Client: My target is YlaC, an RNA polymerase sigma factor from Bacillales. Its sequence is: MAEQTLHQLYEQKAQLIFNYLRKLGCPREDAEDIVQATFAKAVEQWIHIATDHVSAWLFRVAIHHYYDLYRHRRAFPHLQVDDAFMEQVLEEQTLEGENLLLTKEAQEEFKALLGQMKPSYAHLLLLKYEAAYSYQEIGQLVGMKEDAVRTSLYRARKQFKQRWEERENERKRNL

The starting design is a 66-residue minibinder: SGPPLLELAFSLFAAVDNGEKYTREDLDRIFREYLRELGTKEKDMDEIVDFLHFLFNYAMAIARAR

Modelled complex:
């Protein structure tokens, strides 16, 4: 009975989580491994998961695994932008050496700040700015109306800016 | 279905820090054109673009703190 319910959950959510990771730029093999690890953890902790929040829990586990996988090896997967735009603005090998370090450092600080935010806001920022989902797609993924996504992202951006200012003020005080 | 917006802002910062000459107006145009390709509604454009400019300047602040 519990195994049938987990099977139904896998059938409903595995492709959605996989597609989400792919939108974050995760390579196919890594996305498959993360989905497997997410559902292995769901099997392990099934009795502790609130049933009416299982989708959010699954996405949170997947995002944390994605974050852990890339945090210490290299910057998150490279941007796969329209070649015309990026070639025009990044003519040189700007992602080599020094540019990779600057991009990696900024991405790591961004992720560190997300870890200090309201988790729901941090997830919305990742969906919008890492995965490049539309407000409508975000609403479908998290079970919110598009207008609610719009309002929550406005607040998420504001909180991010406030946390950044707080960290900068602390850094200046410690000089 | 597009690449990360976060990476776009930080990659453009890296290009400018490496000597490329992009004005704020150039960045604004690049951000808006990319968001239009993604199907972003015009009424939502300004807030998303404003945060992309913030992220660009965020990367600059991190670099200067070194």
């Amino acid at each position: 009975m519990a195994e049938q319910t987990l099977h139904q959950l896998y059938e409903q959510k595995a492709q959605l989580i996989f597609n989400y990771l792919r939108k974050l730029g995760c390579p196919r093999e890594d996305a498959e491994d993360i989905v497997q690890a997410t559902f292995a953890k769901a099997v392990e902790q099934w009795i502790h998961i609130a049933t009416d929040h299982v989708s959010a829990w699954l996405f949170r586990v997947a995002i944390h695994h994605y974050y852990d996988l890339y945090r210490h090896r290299r910057a998150f997967p490279h941007l796969q932008v329209d070649d015309a735009f990026m070639e025009q603005v990044l003519e040189e090998q700007t992602l080599e050496g020094e540019n990779l370090l600057l991009t990696k450092e900024a991405q790591e600080e961004f992720k560190a700040l997300l870890g200090q935010m309201k988790p729901s806001y941090a997830h919305l920022l990742l969906l919008k700015y890492e995965a490049a989902y539309s407000y409508q797609e975000i609403g479908q993924l998290v079970g919110m109306k598009e207008d609610a996504v719009r309002t929550s992202l406005y607040r998420a951006r504001k909180q991010f800016k406030q946390r950044w200012e707080e960290r900068e003020n602390e850094r200046k005080r410690n000089l | 279905s597009g690449p990360p917006l976060l990476e776009l802002a930080f990659s453009l910062f890296a290009a400018v820090d490496n000597g490329e000459k992009y004005t704020r107006e150039d960045l604004d145009r690049i951000f808006r054109e990319y968001l239009r390709e993604l199907g972003t509604k015009e009424k939502d454009m300004d807030e998303i673009v404003d945060f992309l400019h913030f992220l660009f300047n965020y990367a600059m602040a991190i670099a200067r703190a070194r």

What does its site look like?

Consultant: It is mostly helical. The target offers an aromatic surface made of F110, Y129, F160 and W164, bordered by charged residues such as E146, R150, R157 and K161. The binder meets it with helices 1 and 3. All structures and binding effects here are computed, and none is measured.

Client: Take the start as the working design, and suppose someone swaps in Y34→W. Is that an upgrade?

Consultant: No, it is a large predicted downgrade. Binder Y34, in helix 2, has no steady contact with the target, yet the variant has no reliable binding pose. The contacts don't explain this; perhaps the larger ring disturbs the binder's own fold.

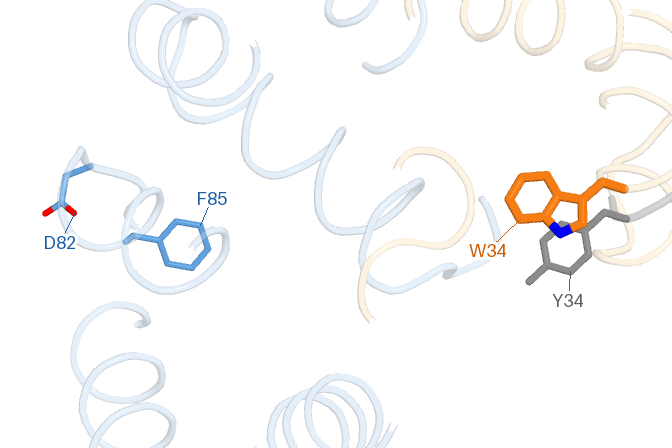
Y34→W with target D82 and F85, showing the old side chain in gray, the new one in orange and target residues in blue. Only one of the repeated predictions is pictured each time, with dashes for its possible hydrogen bonds; some don't hold up in repeat predictions, and the text doesn't count them.

Client: Does L38→F improve binding, or is it a liability?

Consultant: It is predicted to be a serious liability. Binder L38, also in helix 2, only grazes target A132, and with phenylalanine the complex becomes uncertain. A rigid ring may not fit where leucine does.

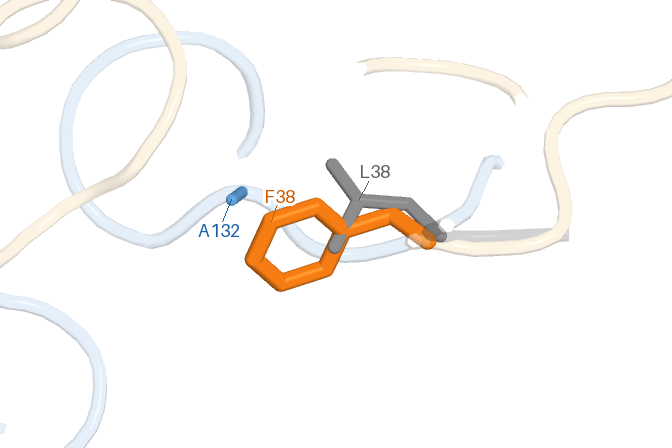
L38→F laid onto the working design's pose, with target A132.

Client: Is the binder worse after Y22→N?

Consultant: Yes, it is expected to bind far worse. Binder Y22 sits in a loop without a lasting target contact, and the variant cannot be placed with confidence. Any cause is probably indirect, such as a small polar side chain failing to replace the ring's internal packing.

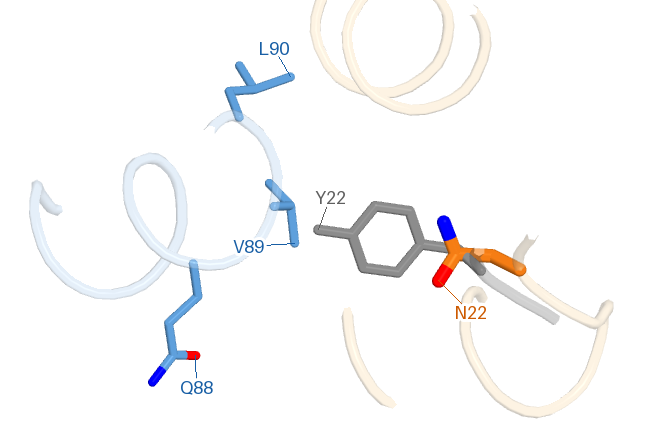
Y22→N overlaid on the working design's pose, with target Q88, V89 and L90.

Client: Is the G2→Q + D44→W variant worse than the working design?

Consultant: Yes, far worse in the prediction, with no dependable pose. Binder G2 is a loop residue with no steady target partner, while D44 in helix 3 rests against target Y135 and forms a salt bridge with R150. Tryptophan removes that charge and adds bulk, but the two substitutions' effects cannot be separated.

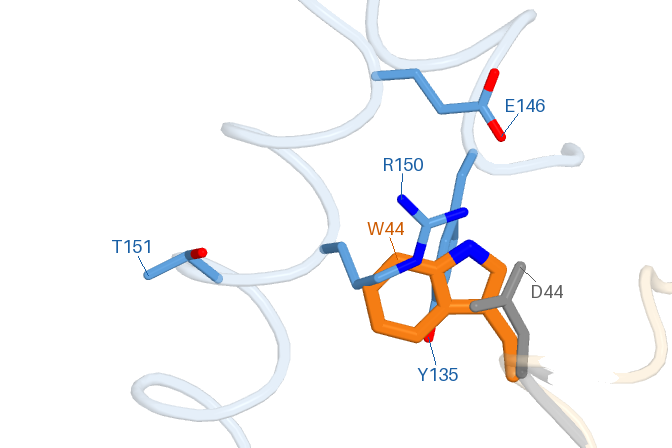
D44→W laid onto the working design's pose, with target Y135, E146 and R150.

Client: What happens to binding with F51→D?

Consultant: Predicted binding drops sharply. Binder F51, in helix 3, lies against target Y129, R157, F160 and K161, whereas aspartate yields no convincing complex. An acid might seem suited to arginine and lysine, but their long carbon stems and the neighbouring rings probably call for a nonpolar partner.

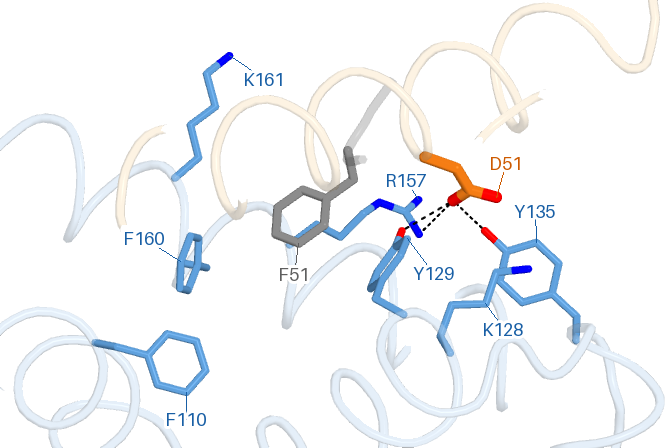
F51→D with target residues including Y129, R157, F160 and K161.

Client: How does A14→Y look?

Consultant: Poor; modelled binding deteriorates. Binder A14 in helix 1 just brushes target T103. Tyrosine reaches target N99, but binder L6 loses its packing against target Y129. The large ring may shift how the helix sits, so an added contact need not be a gain.

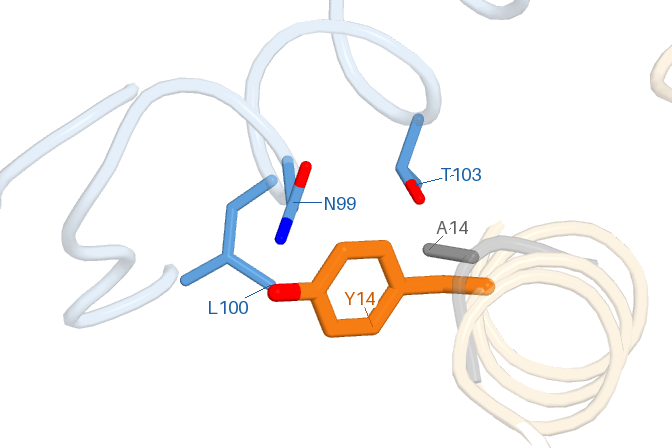
A14→Y with target N99, L100 and T103.

Client: Would swapping in E47→S be an upgrade?

Consultant: No, a steep predicted downgrade. Binder E47 in helix 3 forms a salt bridge with target R157, and with serine the binder's placement is unresolved. Serine is short and uncharged, so losing that pairing is a plausible cause.

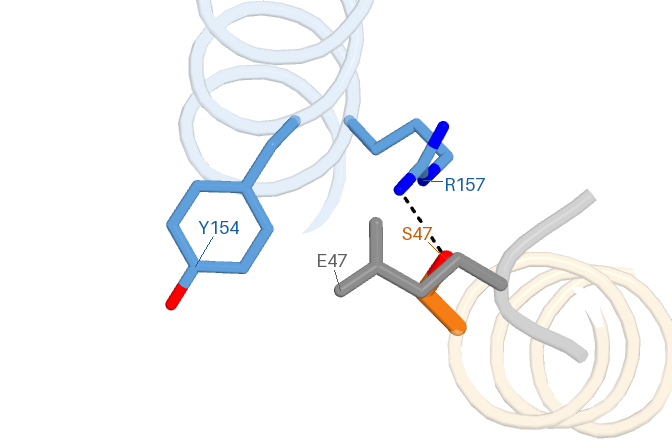
E47→S with target Y154 and R157.

Client: Is P4→Q a help or a liability?

Consultant: A major liability, as computed. Binder P4, in the loop before helix 1, leans on target E130, while the glutamine variant has no trustworthy pose. A long, flexible side chain may suit this helix entrance less than a compact one.

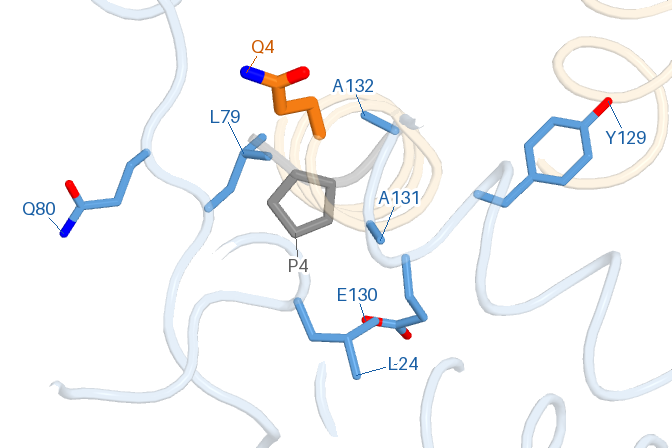
P4→Q overlaid on the working design's pose, with target residues including Y129, E130 and A132.

Client: Is it a worse binder after L5→Q + E47→M?

Consultant: Yes, it is predicted to bind far worse, and no clear arrangement emerges. Binder L5 in helix 1 nestles against target K128 and Y129, with a backbone hydrogen bond to Y129. Glutamine makes that side chain polar, while methionine cannot keep binder E47's salt bridge. Either could be responsible.

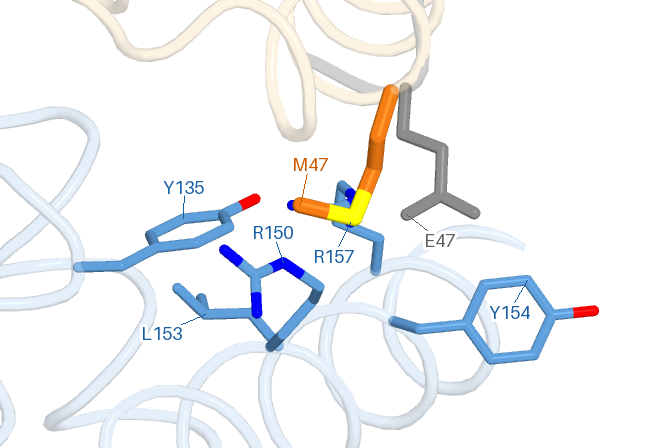
E47→M laid onto the working design's pose, with target residues including R150, Y154 and R157.

Client: Does Y34→I + E47→Q bind worse than the working design?

Consultant: Yes, much worse by prediction, and its contacts are too uncertain to read. Glutamine keeps roughly the shape of binder E47 but lacks the charge that pairs with target R157. That fits a need for an acid, although losing the helix 2 ring could also matter.

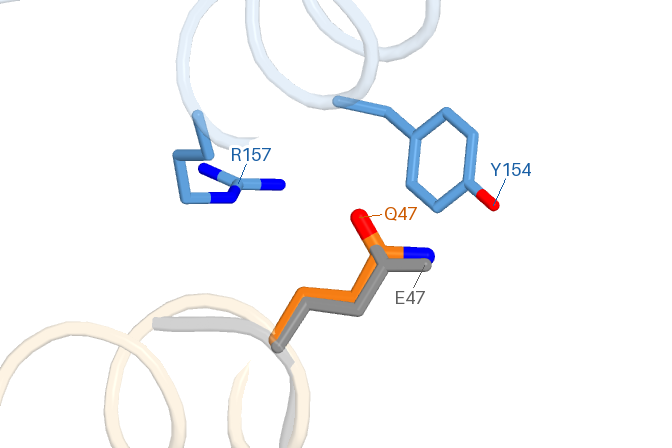
E47→Q overlaid on the working design's pose, with target Y154 and R157.

Client: What happens to binding with Y58→M?

Consultant: Predicted binding rises greatly, and this becomes the working design. Binder Y58 in helix 3 contacts target E109, F110, L113, F160 and W164, and hydrogen bonds to the backbone of E109 and F110. Methionine keeps only the packing with F110, F160 and W164. Its flexible, nonpolar chain may settle among those rings more comfortably than rigid tyrosine, suggesting that fit matters more than the number of contacts.

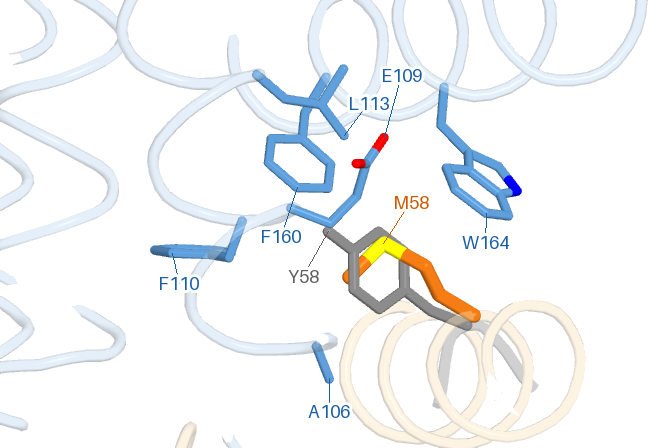
Y58→M with target residues including F110, L113, F160 and W164.

Client: With M58 carried forward, how does D44→V look?

Consultant: Poor; computed binding weakens. Valine still touches target Y135 and removes a like-charge approach to target E146, but trades the salt bridge with R150 for simple packing. Binder E47 gains a hydrogen bond to target Y135 and contact with R150, and binder F13 reaches target L102. The salt bridge seems to outweigh these gains.

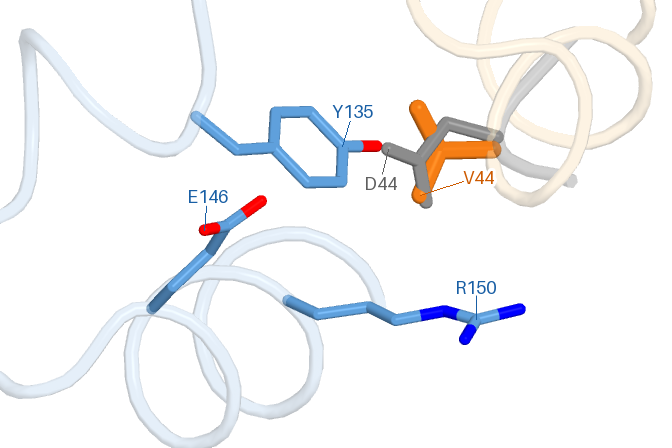
D44→V with target Y135, E146 and R150.

Client: Suppose someone puts in L52→I. Is that an upgrade?

Consultant: No, a predicted downgrade. Both side chains touch target Y129 from helix 3, but with isoleucine, binder L5 loses contact with target K128. Branching nearer the backbone may alter the packing enough to affect a neighbour.

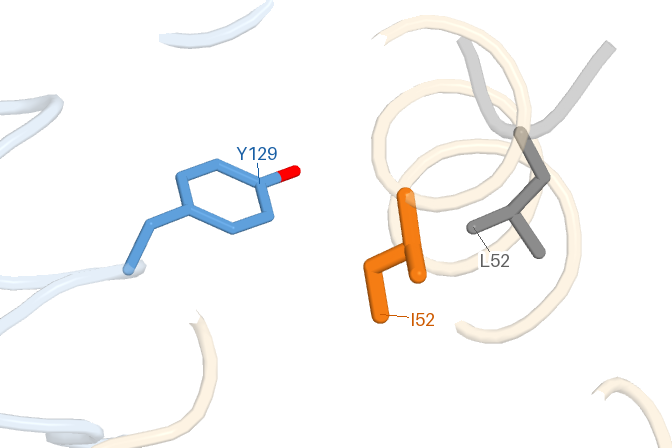
L52→I with target Y129.

Client: Does E47→Q + F51→V improve binding or harm it?

Consultant: It is expected to harm it badly, leaving the pose in doubt. The binder gives up both the charge and the ring that meet target R157, and valine is probably too small to span target Y129 and F160. This pair cannot tell us each substitution's share.

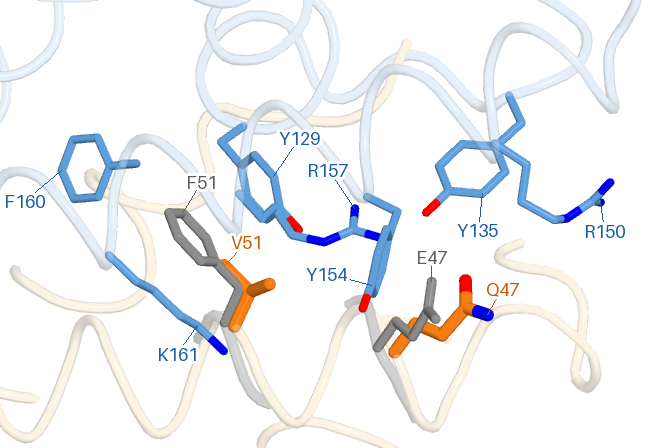
E47→Q + F51→V laid onto the working design's pose, with target residues including Y129, R157 and F160.

Client: Is the binder worse after F54→E?

Consultant: Yes, modelled binding is far worse. Binder F54 in helix 3 sits against target F160, K161 and W164, and glutamate gives no credible complex. Any attraction to the lysine probably cannot repay putting a charge against the aromatic rings.

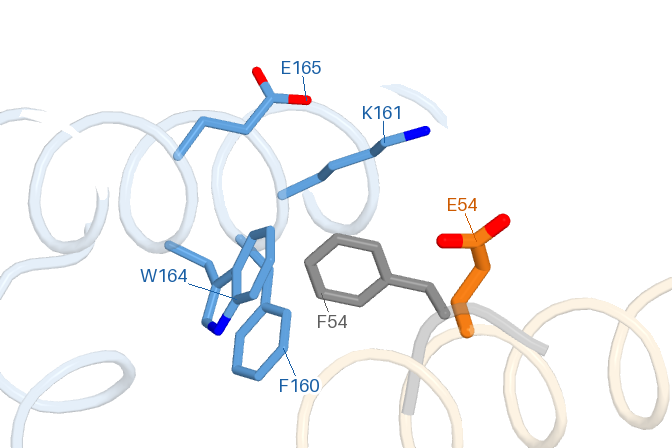
F54→E with target F160, K161, W164 and E165.

Client: Is the P4→S + D17→L variant worse than the working design?

Consultant: No, it is predicted to be better, and both substitutions join the working design. Binder S4 keeps proline's contact with target E130. In helix 1, D17 only skims target L102, whereas L17 packs against both N99 and L102, and binder F13 also meets L102. Leucine plausibly extends the nonpolar interface, while serine often suits the start of a helix. Neither appears alone, so the credit belongs to the pair.

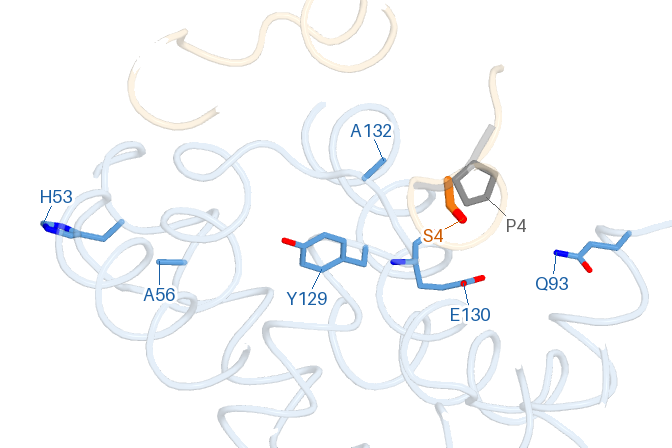
P4→S with target residues including Y129, E130 and A132.

Client: What does F51→Y do to binding?

Consultant: Predicted binding falls steeply. Tyrosine adds just a hydroxyl to the binder ring lying against target Y129, R157, F160 and K161, yet no firm pose results. The pocket may lack room or a hydrogen-bond partner for that group.

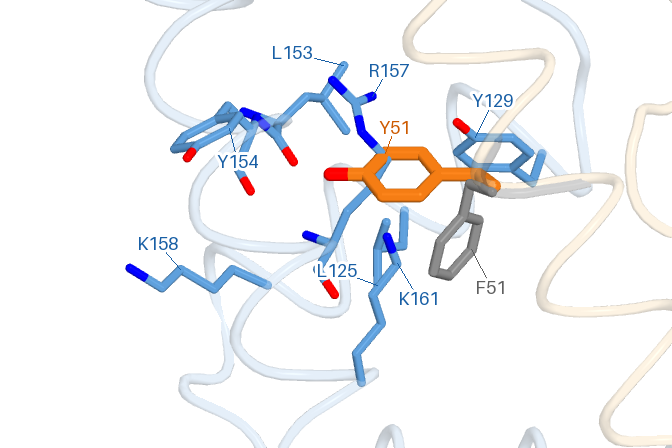
F51→Y overlaid on the working design's pose, with target residues including L125, Y129 and R157.

Client: How does F51→L look?

Consultant: Very poor; computed binding deteriorates greatly, and the binder's position is uncertain. Leucine stays nonpolar but lacks the broad, flat face that meets target Y129 and F160. Hydrophobicity alone appears insufficient here.

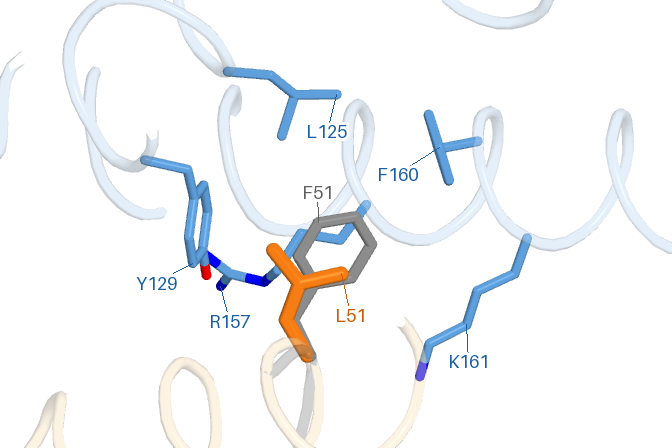
F51→L laid onto the working design's pose, with target residues including Y129, R157 and F160.

Client: Which design comes out best overall?

Consultant: The one carrying P4→S + D17→L + Y58→M. It is predicted to bind far better than the start, with a confidently modelled interface. Its sequence is: SGPSLLELAFSLFAAVLNGEKYTREDLDRIFREYLRELGTKEKDMDEIVDFLHFLFNMAMAIARAR

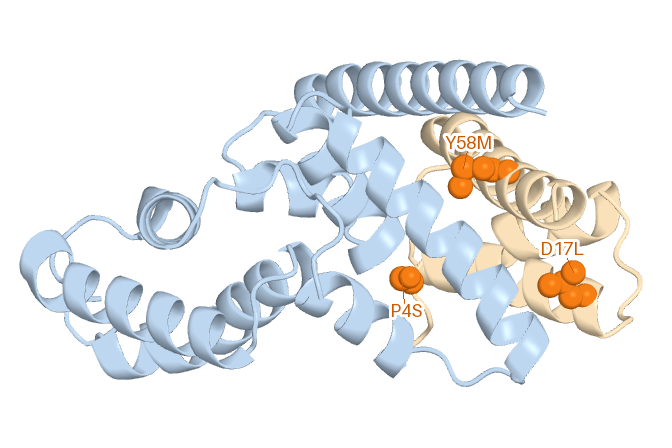
The whole final complex, with the target pale blue, the binder pale orange and the side chains from P4→S + D17→L + Y58→M as orange spheres.

Client: So what does this target want from a binder?

Consultant: The predictions favor a closely fitted nonpolar face on helix 3 against target F110, Y129, F160 and W164. That means phenylalanine at binder positions 51 and 54, leucine over isoleucine at 52, and flexible methionine over tyrosine at 58. Beside that face, they favor acids at binder 44 and 47, paired with target R150 and R157.

On helix 1, binder L5 and L6 make backbone hydrogen bonds to target Y129. Leucine at binder 17, facing target L102, is favored in combination with serine at 4.

The predictions argue against putting charges in the aromatic patch, removing either of those acids, or placing a large ring at binder 14 or glutamine at 4. Even close relatives of phenylalanine fare badly at 51. They also favor keeping binder Y22, Y34 and L38, which hardly meet the target but may support the fold that does.